The target was a type III secretion protein from Pseudomonas.

Target sequence: MDDTHFTPEQLANRTGTAVVDHQARKWLVSLPIPERVDFLKRLWTLDFRYSLILLQAAQLPRQENQQLFRYWLHTGHHNAAQELINRLQPLLGETTFWRIASQETLTAPMWDFLNYHGRGRLQRPKGG

Starting antibody Fv, numbered sequentially along each chain: VH: EVTLKESGPALVKPTQTLTLTCTFSGFSLDDDDVTVGWIRQPPGKALEWLANINEFDIVRYNPSLKNRLTISKDTSKNQVVLTMTNMDPVDTATYYCARSTPTGVYVWGQGTMVTVSS VL: DIQMTQSPSSLSASVGDRVTITCLASEDVVGKLAWYQQKPGKAPKLLIYAADNLQSGVPSRFSGSGSGTDYTLTISSLQPEDFATYYCQQRRLYPLTFGGGTKVEIK

Modelled complex:
Amino acid sequence: MDDTHFTPEQLANRTGTAVVDHQARKWLVSLPIPERVDFLKRLWTLDFRYSLILLQAAQLPRQENQQLFRYWLHTGHHNAAQELINRLQPLLGETTFWRIASQETLTAPMWDFLNYHGRGRLQRPKGG
Amino acid sequence: EVTLKESGPALVKPTQTLTLTCTFSGFSLDDDDVTVGWIRQPPGKALEWLANINEFDIVRYNPSLKNRLTISKDTSKNQVVLTMTNMDPVDTATYYCARSTPTGVYVWGQGTMVTVSS
Amino acid sequence: DIQMTQSPSSLSASVGDRVTITCLASEDVVGKLAWYQQKPGKAPKLLIYAADNLQSGVPSRFSGSGSGTDYTLTISSLQPEDFATYYCQQRRLYPLTFGGGTKVEIK
Repeated sequence: MDDTHFTPEQLANRTGTAVVDHQARKWLVSLPIPERVDFLKRLWTLDFRYSLILLQAAQLPRQENQQLFRYWLHTGHHNAAQELINRLQPLLGETTFWRIASQETLTAPMWDFLNYHGRGRLQRPKGG
Repeated sequence: EVTLKESGPALVKPTQTLTLTCTFSGFSLDDDDVTVGWIRQPPGKALEWLANINEFDIVRYNPSLKNRLTISKDTSKNQVVLTMTNMDPVDTATYYCARSTPTGVYVWGQGTMVTVSS
Repeated sequence: DIQMTQSPSSLSASVGDRVTITCLASEDVVGKLAWYQQKPGKAPKLLIYAADNLQSGVPSRFSGSGSGTDYTLTISSLQPEDFATYYCQQRRLYPLTFGGGTKVEIK
């Protein structure tokens, strides 16, 4: 049966088993890229930590990863800041991650948490 | 060419709700890093930021106006709408629609003067 | 909220003068500062973004500088079309806030 599919509600807030996690990863990359992005946005609102874990396996192009990062900077609770750094900095690269984060106008709590966990990397972008 | 134009009433009575529409061309609200918002200026006074809405439908409001503001967009009509409740004579100002990115307001509408008077 | 204080509130100058306008933030804005020019009856126009970057189409006699809480707009040789009111705006944190403005008048 090659019709395995998931909803965000099926995956949210589970202590995932290795079997379910493996199936979700394979299923996600079988989708068209716009549907992967939509699924990850919907999962984010229910379980942001697992959404970021699946993003690492989602095989998205660079542009979509950056757009999701900007989306999460504006929609996420500041408590997500450390997980954003841990999961997205390796994926985007340190230079790109901090350039995008530094360019955005943020709420004070999100700025403070990103700056704290980022060891002060939220600074004026060099070279313009 | 990118343009924005404000429309709405020139005169509003105290306690009424103001509705302003910004009609724009030359860009899509879904373009990357596009934010549209509202800024006002009382006669002879400084600029004051009111509200922004971005390509993700995330809204931000000036907290000094405590739940008086609502901003929304209609991508199919190329419009952004601001409502402001419980108008008072101190709200008399020119209201500007504005297109911005994180670094600044790059395009301004011509502004519309709103007078709040009985 | 980050408060922006501009000084002076007004000044008189002659064509050819060097003019400086300062903007002081109540806390560090990390270079996220814009400058706008506004002529009477007109909408503002962006001059400088990110503290020291000249917007396209703006004459090179305009420059921005500063860091932290202290920022400066400089007009190296004032021209007749530069008589206007100038505003700074911080863009580090919401709510976005403007300075009180500096009116530059002909002497």

None of these binders was made or assayed; all structures and binding effects are computed predictions.

Trial 1 made the substitution light K32->R in CDR-L1, where lysine hydrogen-bonded to the backbone of target S102 and E104. The binder bearing it was predicted to bind less well than the starting design, which remained the reference. No reliable binding mode emerged; the bulkier guanidinium group may have fitted poorly against that backbone.

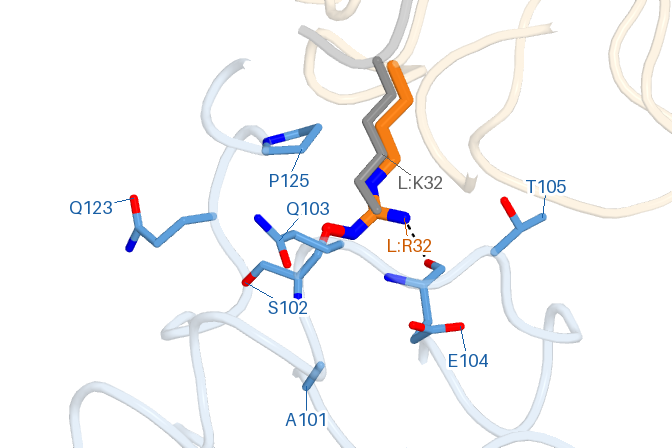
Light K32->R near target S102, Q103 and E104, with the old side chain gray, the new one orange and target residues blue. Dashes in these pictures mark polar contacts in a single prediction; the description keeps to bonds found in a majority of the models.

Trial 2 introduced heavy R60->H in CDR-H2, where arginine hydrogen-bonded to the backbone of target H74. With this substitution, the target was predicted to be held far more tightly, and the variant became the reference. Histidine only grazed target H74 and T107, but heavy F56 gained contact with target Q67, heavy I58 with target Y71, and light K32 with the target Q103 backbone. Light D52 lost its salt bridge to target R124. The compact ring probably let neighboring residues settle closer.

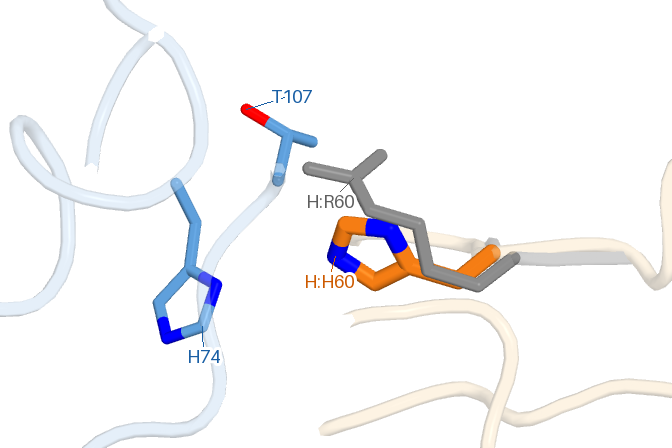
Heavy R60->H beside target H74 and T107.

Trial 3 tested heavy P102->N in CDR-H3, where proline lightly brushed target Q103, E104 and T105. Swapping in asparagine gave a weaker predicted binder than the reference. It rested against target Q103, but that contact may not have compensated for losing proline's restraint on the loop.

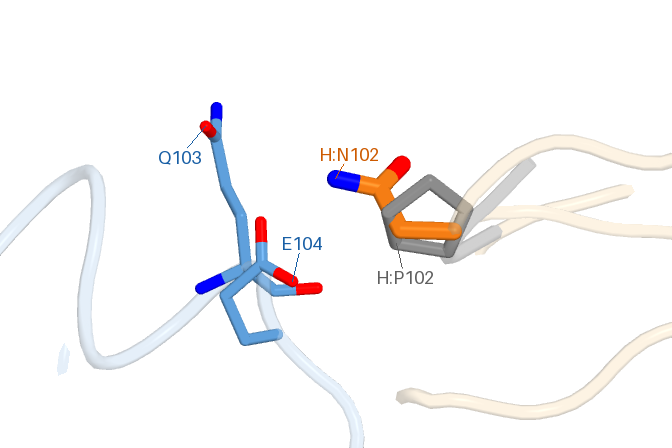
Heavy P102->N beside target Q103 and E104.

Trial 4 made light R91->E in CDR-L3, at a residue whose backbone hydrogen-bonded to target T105. Introducing it led to looser predicted binding. That bond survived, and new contacts appeared, including a salt bridge from light R92 to target D112. The contacts therefore did not explain the decline.

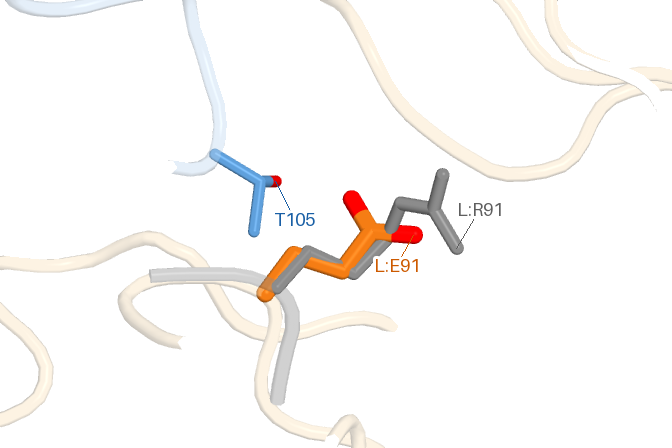
Light R91->E beside target T105.

Trial 5 examined heavy F56->Y in CDR-H2, where phenylalanine lay against the helical target residues Q67, R70 and Y71. The tyrosine variant was predicted to bind worse than the reference. It hydrogen-bonded to target Q67 but no longer packed against the other two, and light K32 lost its bond to target Q103. Accommodating the hydroxyl plausibly drew the ring from its seat.

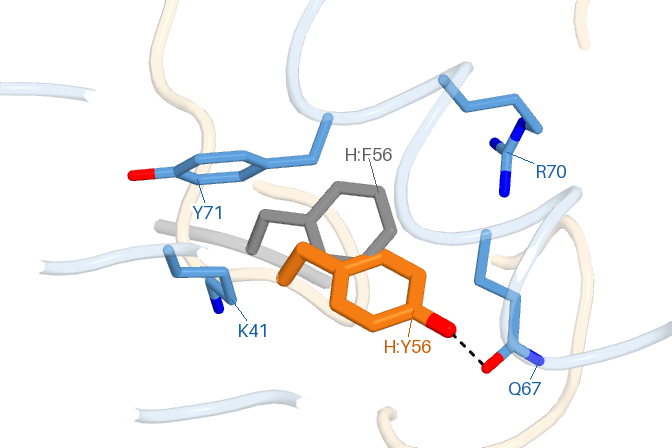
Heavy F56->Y among target K41, Q67, R70 and Y71.

Trial 6 returned to the proline bordering target Q103, E104 and T105 with heavy P102->D. With aspartate there, the target was predicted to be held far more weakly. The complex could not be modelled reliably, but a negative charge near target E104 may have compounded the loss of loop rigidity.

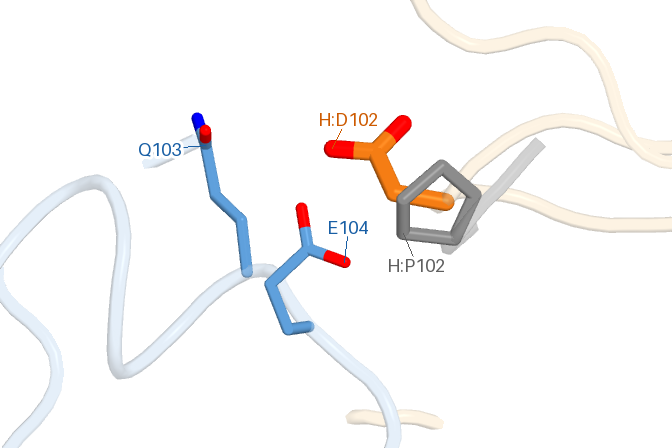
Heavy P102->D beside target Q103 and E104.

Trial 7 used heavy F56->D to replace the ring lying against target Q67, R70 and Y71. The exchange produced a much weaker predicted binder. No dependable pose was obtained, and a small, charged side chain presumably could not replace the nonpolar surface of phenylalanine.

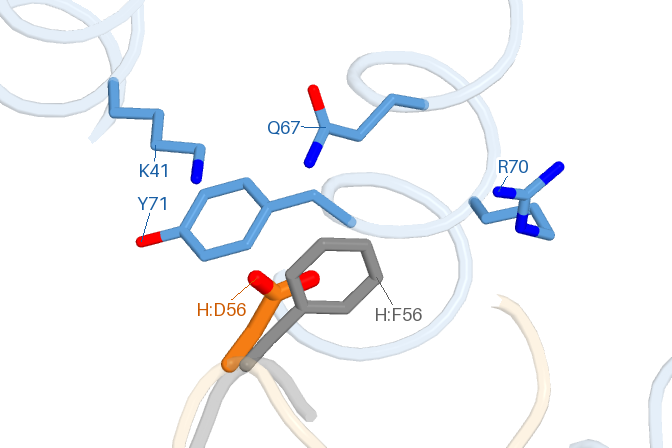
Heavy F56->D, with the variant overlaid on the earlier design's pose, near target K41, Q67, R70 and Y71.

Trial 8 tested heavy H60->N, at the histidine that grazed target H74 and T107. On its introduction, predicted binding became far looser. The pose was uncertain, but the result suggested that histidine contributed through its ring as well as by being shorter than arginine.

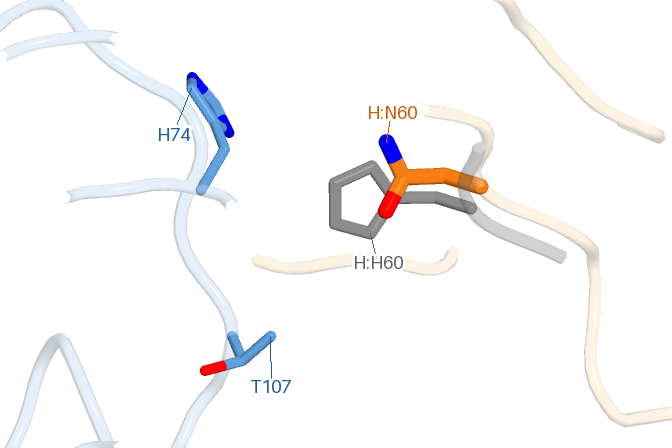
Heavy H60->N beside target H74 and T107.

Trial 9 made light D52->W in CDR-L2, where aspartate no longer had a stable target contact. The binder carrying tryptophan was predicted to bind less well than the reference. It adopted a different pose, with the indole against target F48, R49 and N79. The large ring may have favored this other patch at the expense of the original fit.

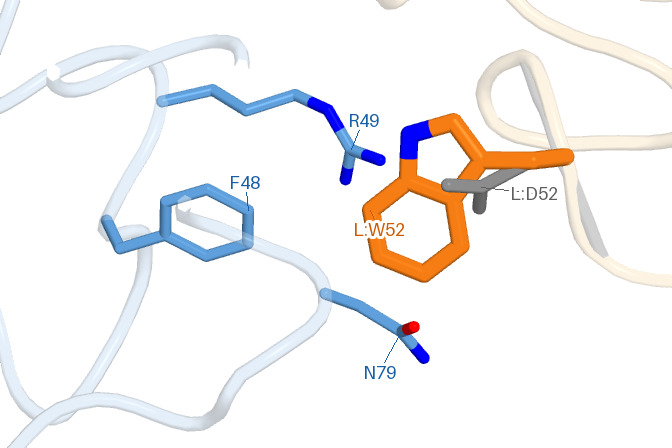
Light D52->W near target F48, R49 and N79, with the old binder overlaid on the new pose.

Trial 10 combined heavy V36->Y in CDR-H1, heavy N54->R in CDR-H2 and light Y94->F in CDR-L3. Neither heavy residue had consistently touched the target, whereas light Y94 lay against target T105 and L106 and shared a backbone hydrogen bond with the latter. With all three adopted, the target was predicted to be held more tightly, and this design became the reference.

Heavy R54 formed a salt bridge with target E104 and a hydrogen bond with target H74, although it approached the like charge of target R70. Light F94 preserved the tyrosine's contacts, and heavy Y36 made no lasting ones. Heavy F56 reached target K41, while heavy I58 left target T75. The arginine's bonds offered a plausible explanation, but no substitution was tested alone.

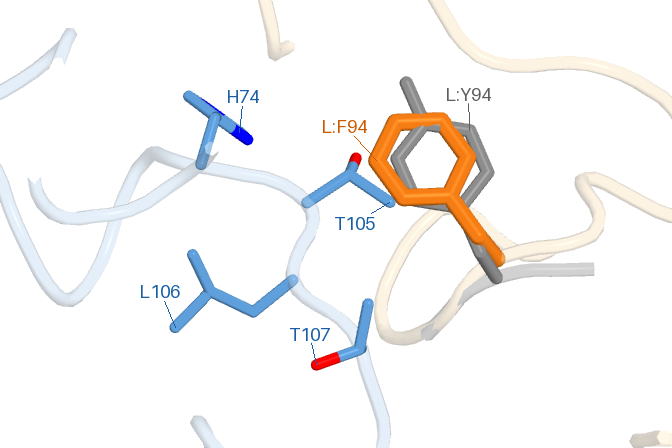
Light Y94->F near target H74, T105, L106 and T107.

Trial 11 introduced light N53->K at a CDR-L2 position without persistent target contact. Swapping in lysine yielded a stronger predicted binder, which was carried forward as the reference. Lysine made no stable contact either, but heavy F56 gained packing against target L68, and light D28 hydrogen-bonded to target Q123. The effect appeared indirect, and its mechanism was unclear.

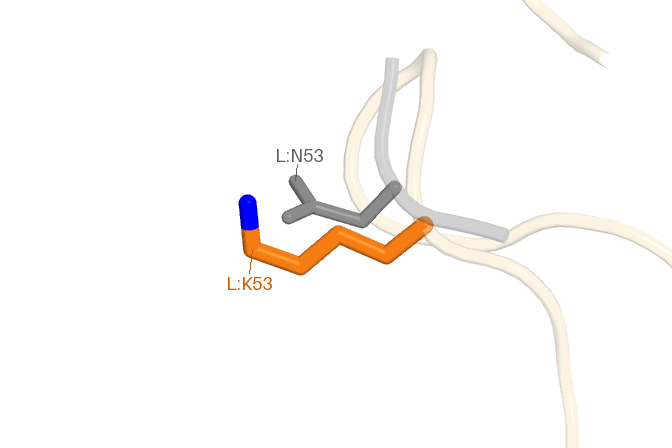
Light N53->K, with no target residue near enough to be drawn.

Trial 12 tested light V30->L in CDR-L1, where valine rested against target Q123. Its introduction left predicted binding about steady, and the reference was kept. Leucine contacted target W111 instead, while heavy D33 lost its salt bridge to target R70 and light K32 its bond to target Q103. The gain and losses may have cancelled.

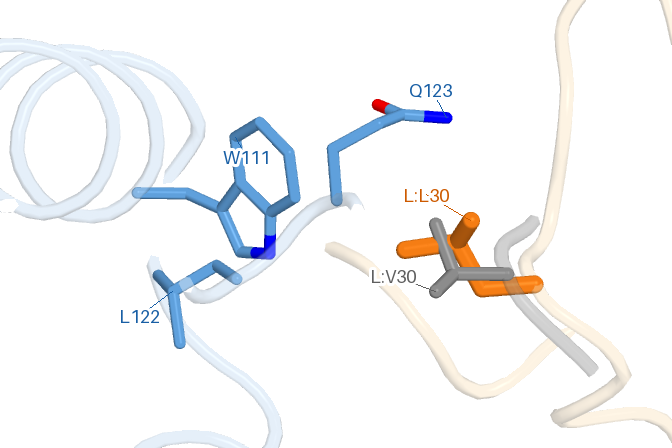
Light V30->L near target W111, L122 and Q123.

Trial 13 made heavy E55->Y in CDR-H2, where glutamate lay against target Q67. The variant was predicted to bind about as well as the reference and was not retained. Tyrosine kept that contact and added a hydrogen bond to the same residue's backbone, perhaps offset by heavy F56 losing contact with target L68.

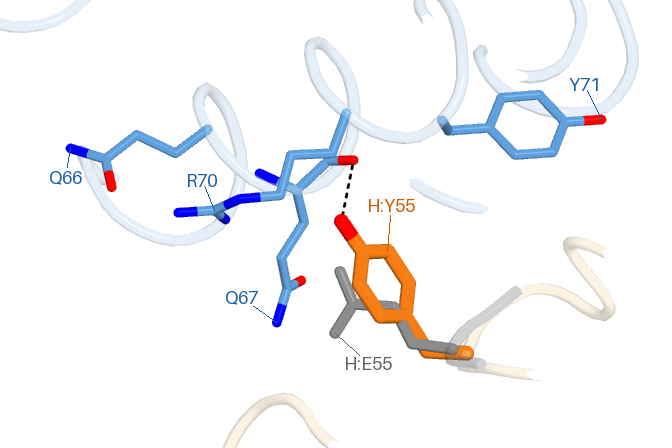
Heavy E55->Y near target Q66, Q67, R70 and Y71.

Trial 14 applied light F94->T to the residue that covered target T105 and L106 and paired with the latter's backbone. With threonine in place, the target was expected to be held far more weakly. No trustworthy pose was found. Since tyrosine and phenylalanine had both supported these contacts, losing the aromatic ring was the likely cause.

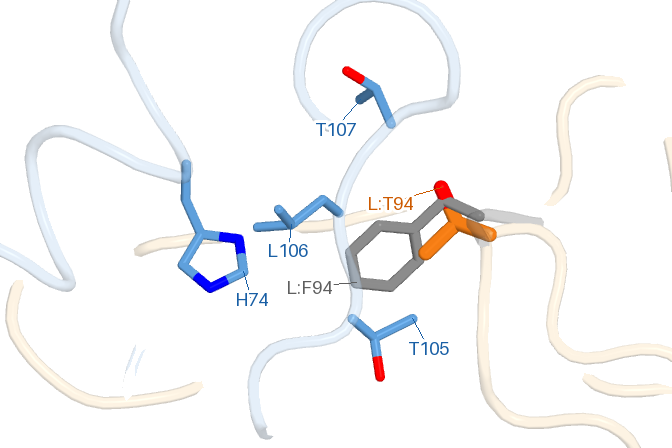
Light F94->T near target H74, T105, L106 and T107.

Trial 15 examined light L93->W in CDR-L3, where leucine nestled against target A108 and W111. The swap left a much weaker predicted binder. Its placement on the target was unresolved; the indole may have been too large for this helical surface.

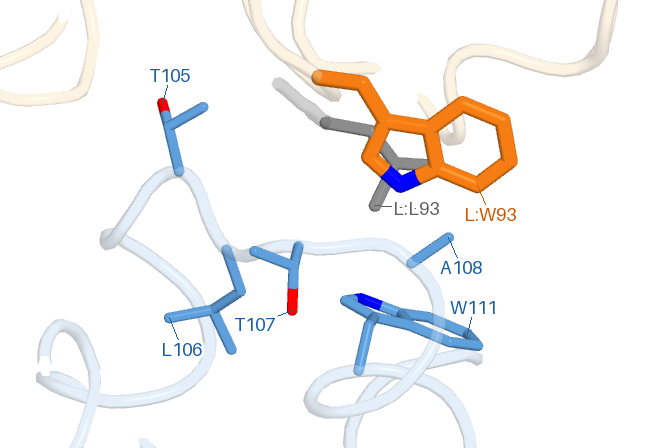
Light L93->W near target L106, A108 and W111.

Trial 16 combined heavy E55->T, heavy H60->Q and light L93->F. In the reference, the glutamate touched target Q67, the histidine packed against and hydrogen-bonded to target H74, and the leucine met target A108 and W111. Introducing the three together resulted in far looser predicted binding.

Each new residue kept those partners, with threonine and glutamine forming hydrogen bonds. Heavy F56 and I58 gained contacts, but heavy D33 lost its salt bridge to target R70 and heavy R54 its bond to target H74. Removing the histidine ring and enlarging the leucine both echoed earlier unfavorable substitutions, although the individual effects could not be separated.

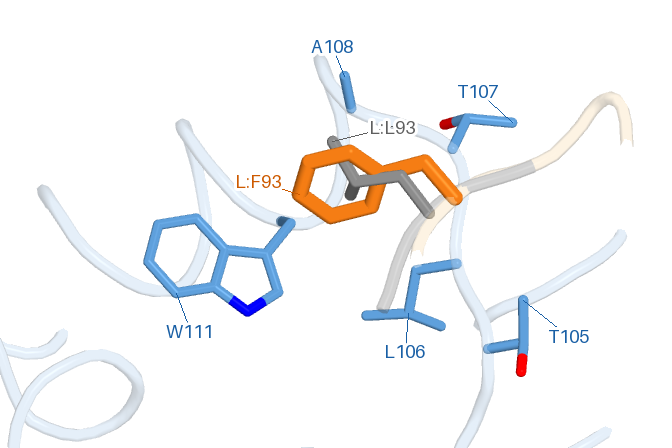
Light L93->F near target L106, A108 and W111.

The best design overall was the reference from trial 11, carrying heavy V36->Y, N54->R and R60->H with light N53->K and Y94->F. It had a confidently modelled interface and was predicted to bind far better than the starting design.

Final sequence: VH: EVTLKESGPALVKPTQTLTLTCTFSGFSLDDDDVTYGWIRQPPGKALEWLANIREFDIVHYNPSLKNRLTISKDTSKNQVVLTMTNMDPVDTATYYCARSTPTGVYVWGQGTMVTVSS VL: DIQMTQSPSSLSASVGDRVTITCLASEDVVGKLAWYQQKPGKAPKLLIYAADKLQSGVPSRFSGSGSGTDYTLTISSLQPEDFATYYCQQRRLFPLTFGGGTKVEIK

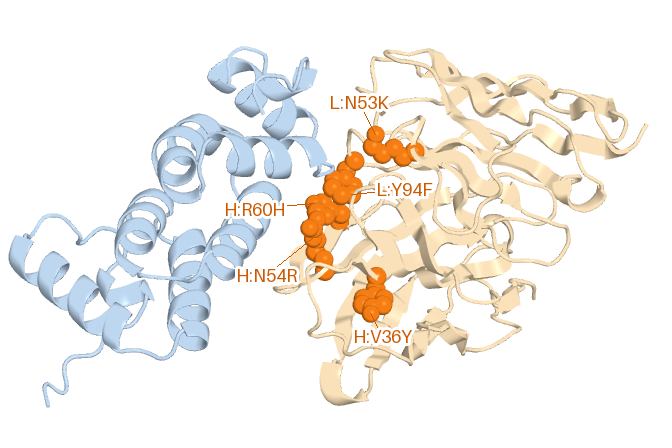
The whole final complex, with the target pale blue, the binder pale orange and side chains that differ from the start as orange spheres.

Overall, the predictions favored an interface carried by CDR-H2 and CDR-L3. In CDR-H2, they favored phenylalanine at heavy 56 against target V37, K41, Q67, L68 and Y71, and histidine at heavy 60 beside target H74, with heavy I58 packing between them. Arginine at heavy 54 complemented target E104, although its benefit was not isolated. In CDR-L3, they favored leucine at light 93 against target A108 and W111, and an aromatic ring at light 94 over target T105 and L106, supported by backbone hydrogen bonds. Around this core, the preferred residues were proline at heavy 102, lysine at light 32 and 53, and arginine at light 91. Heavy 55 and light 30 each tolerated a larger side chain without gain.

The predictions disfavored acidic residues at heavy 56, heavy 102 and light 91, an added hydroxyl at heavy 56, small polar replacements for the rings at heavy 60 and light 94, and tryptophan at light 52 or 93. Extra hydrogen bonds or salt bridges did not by themselves ensure tighter predicted binding.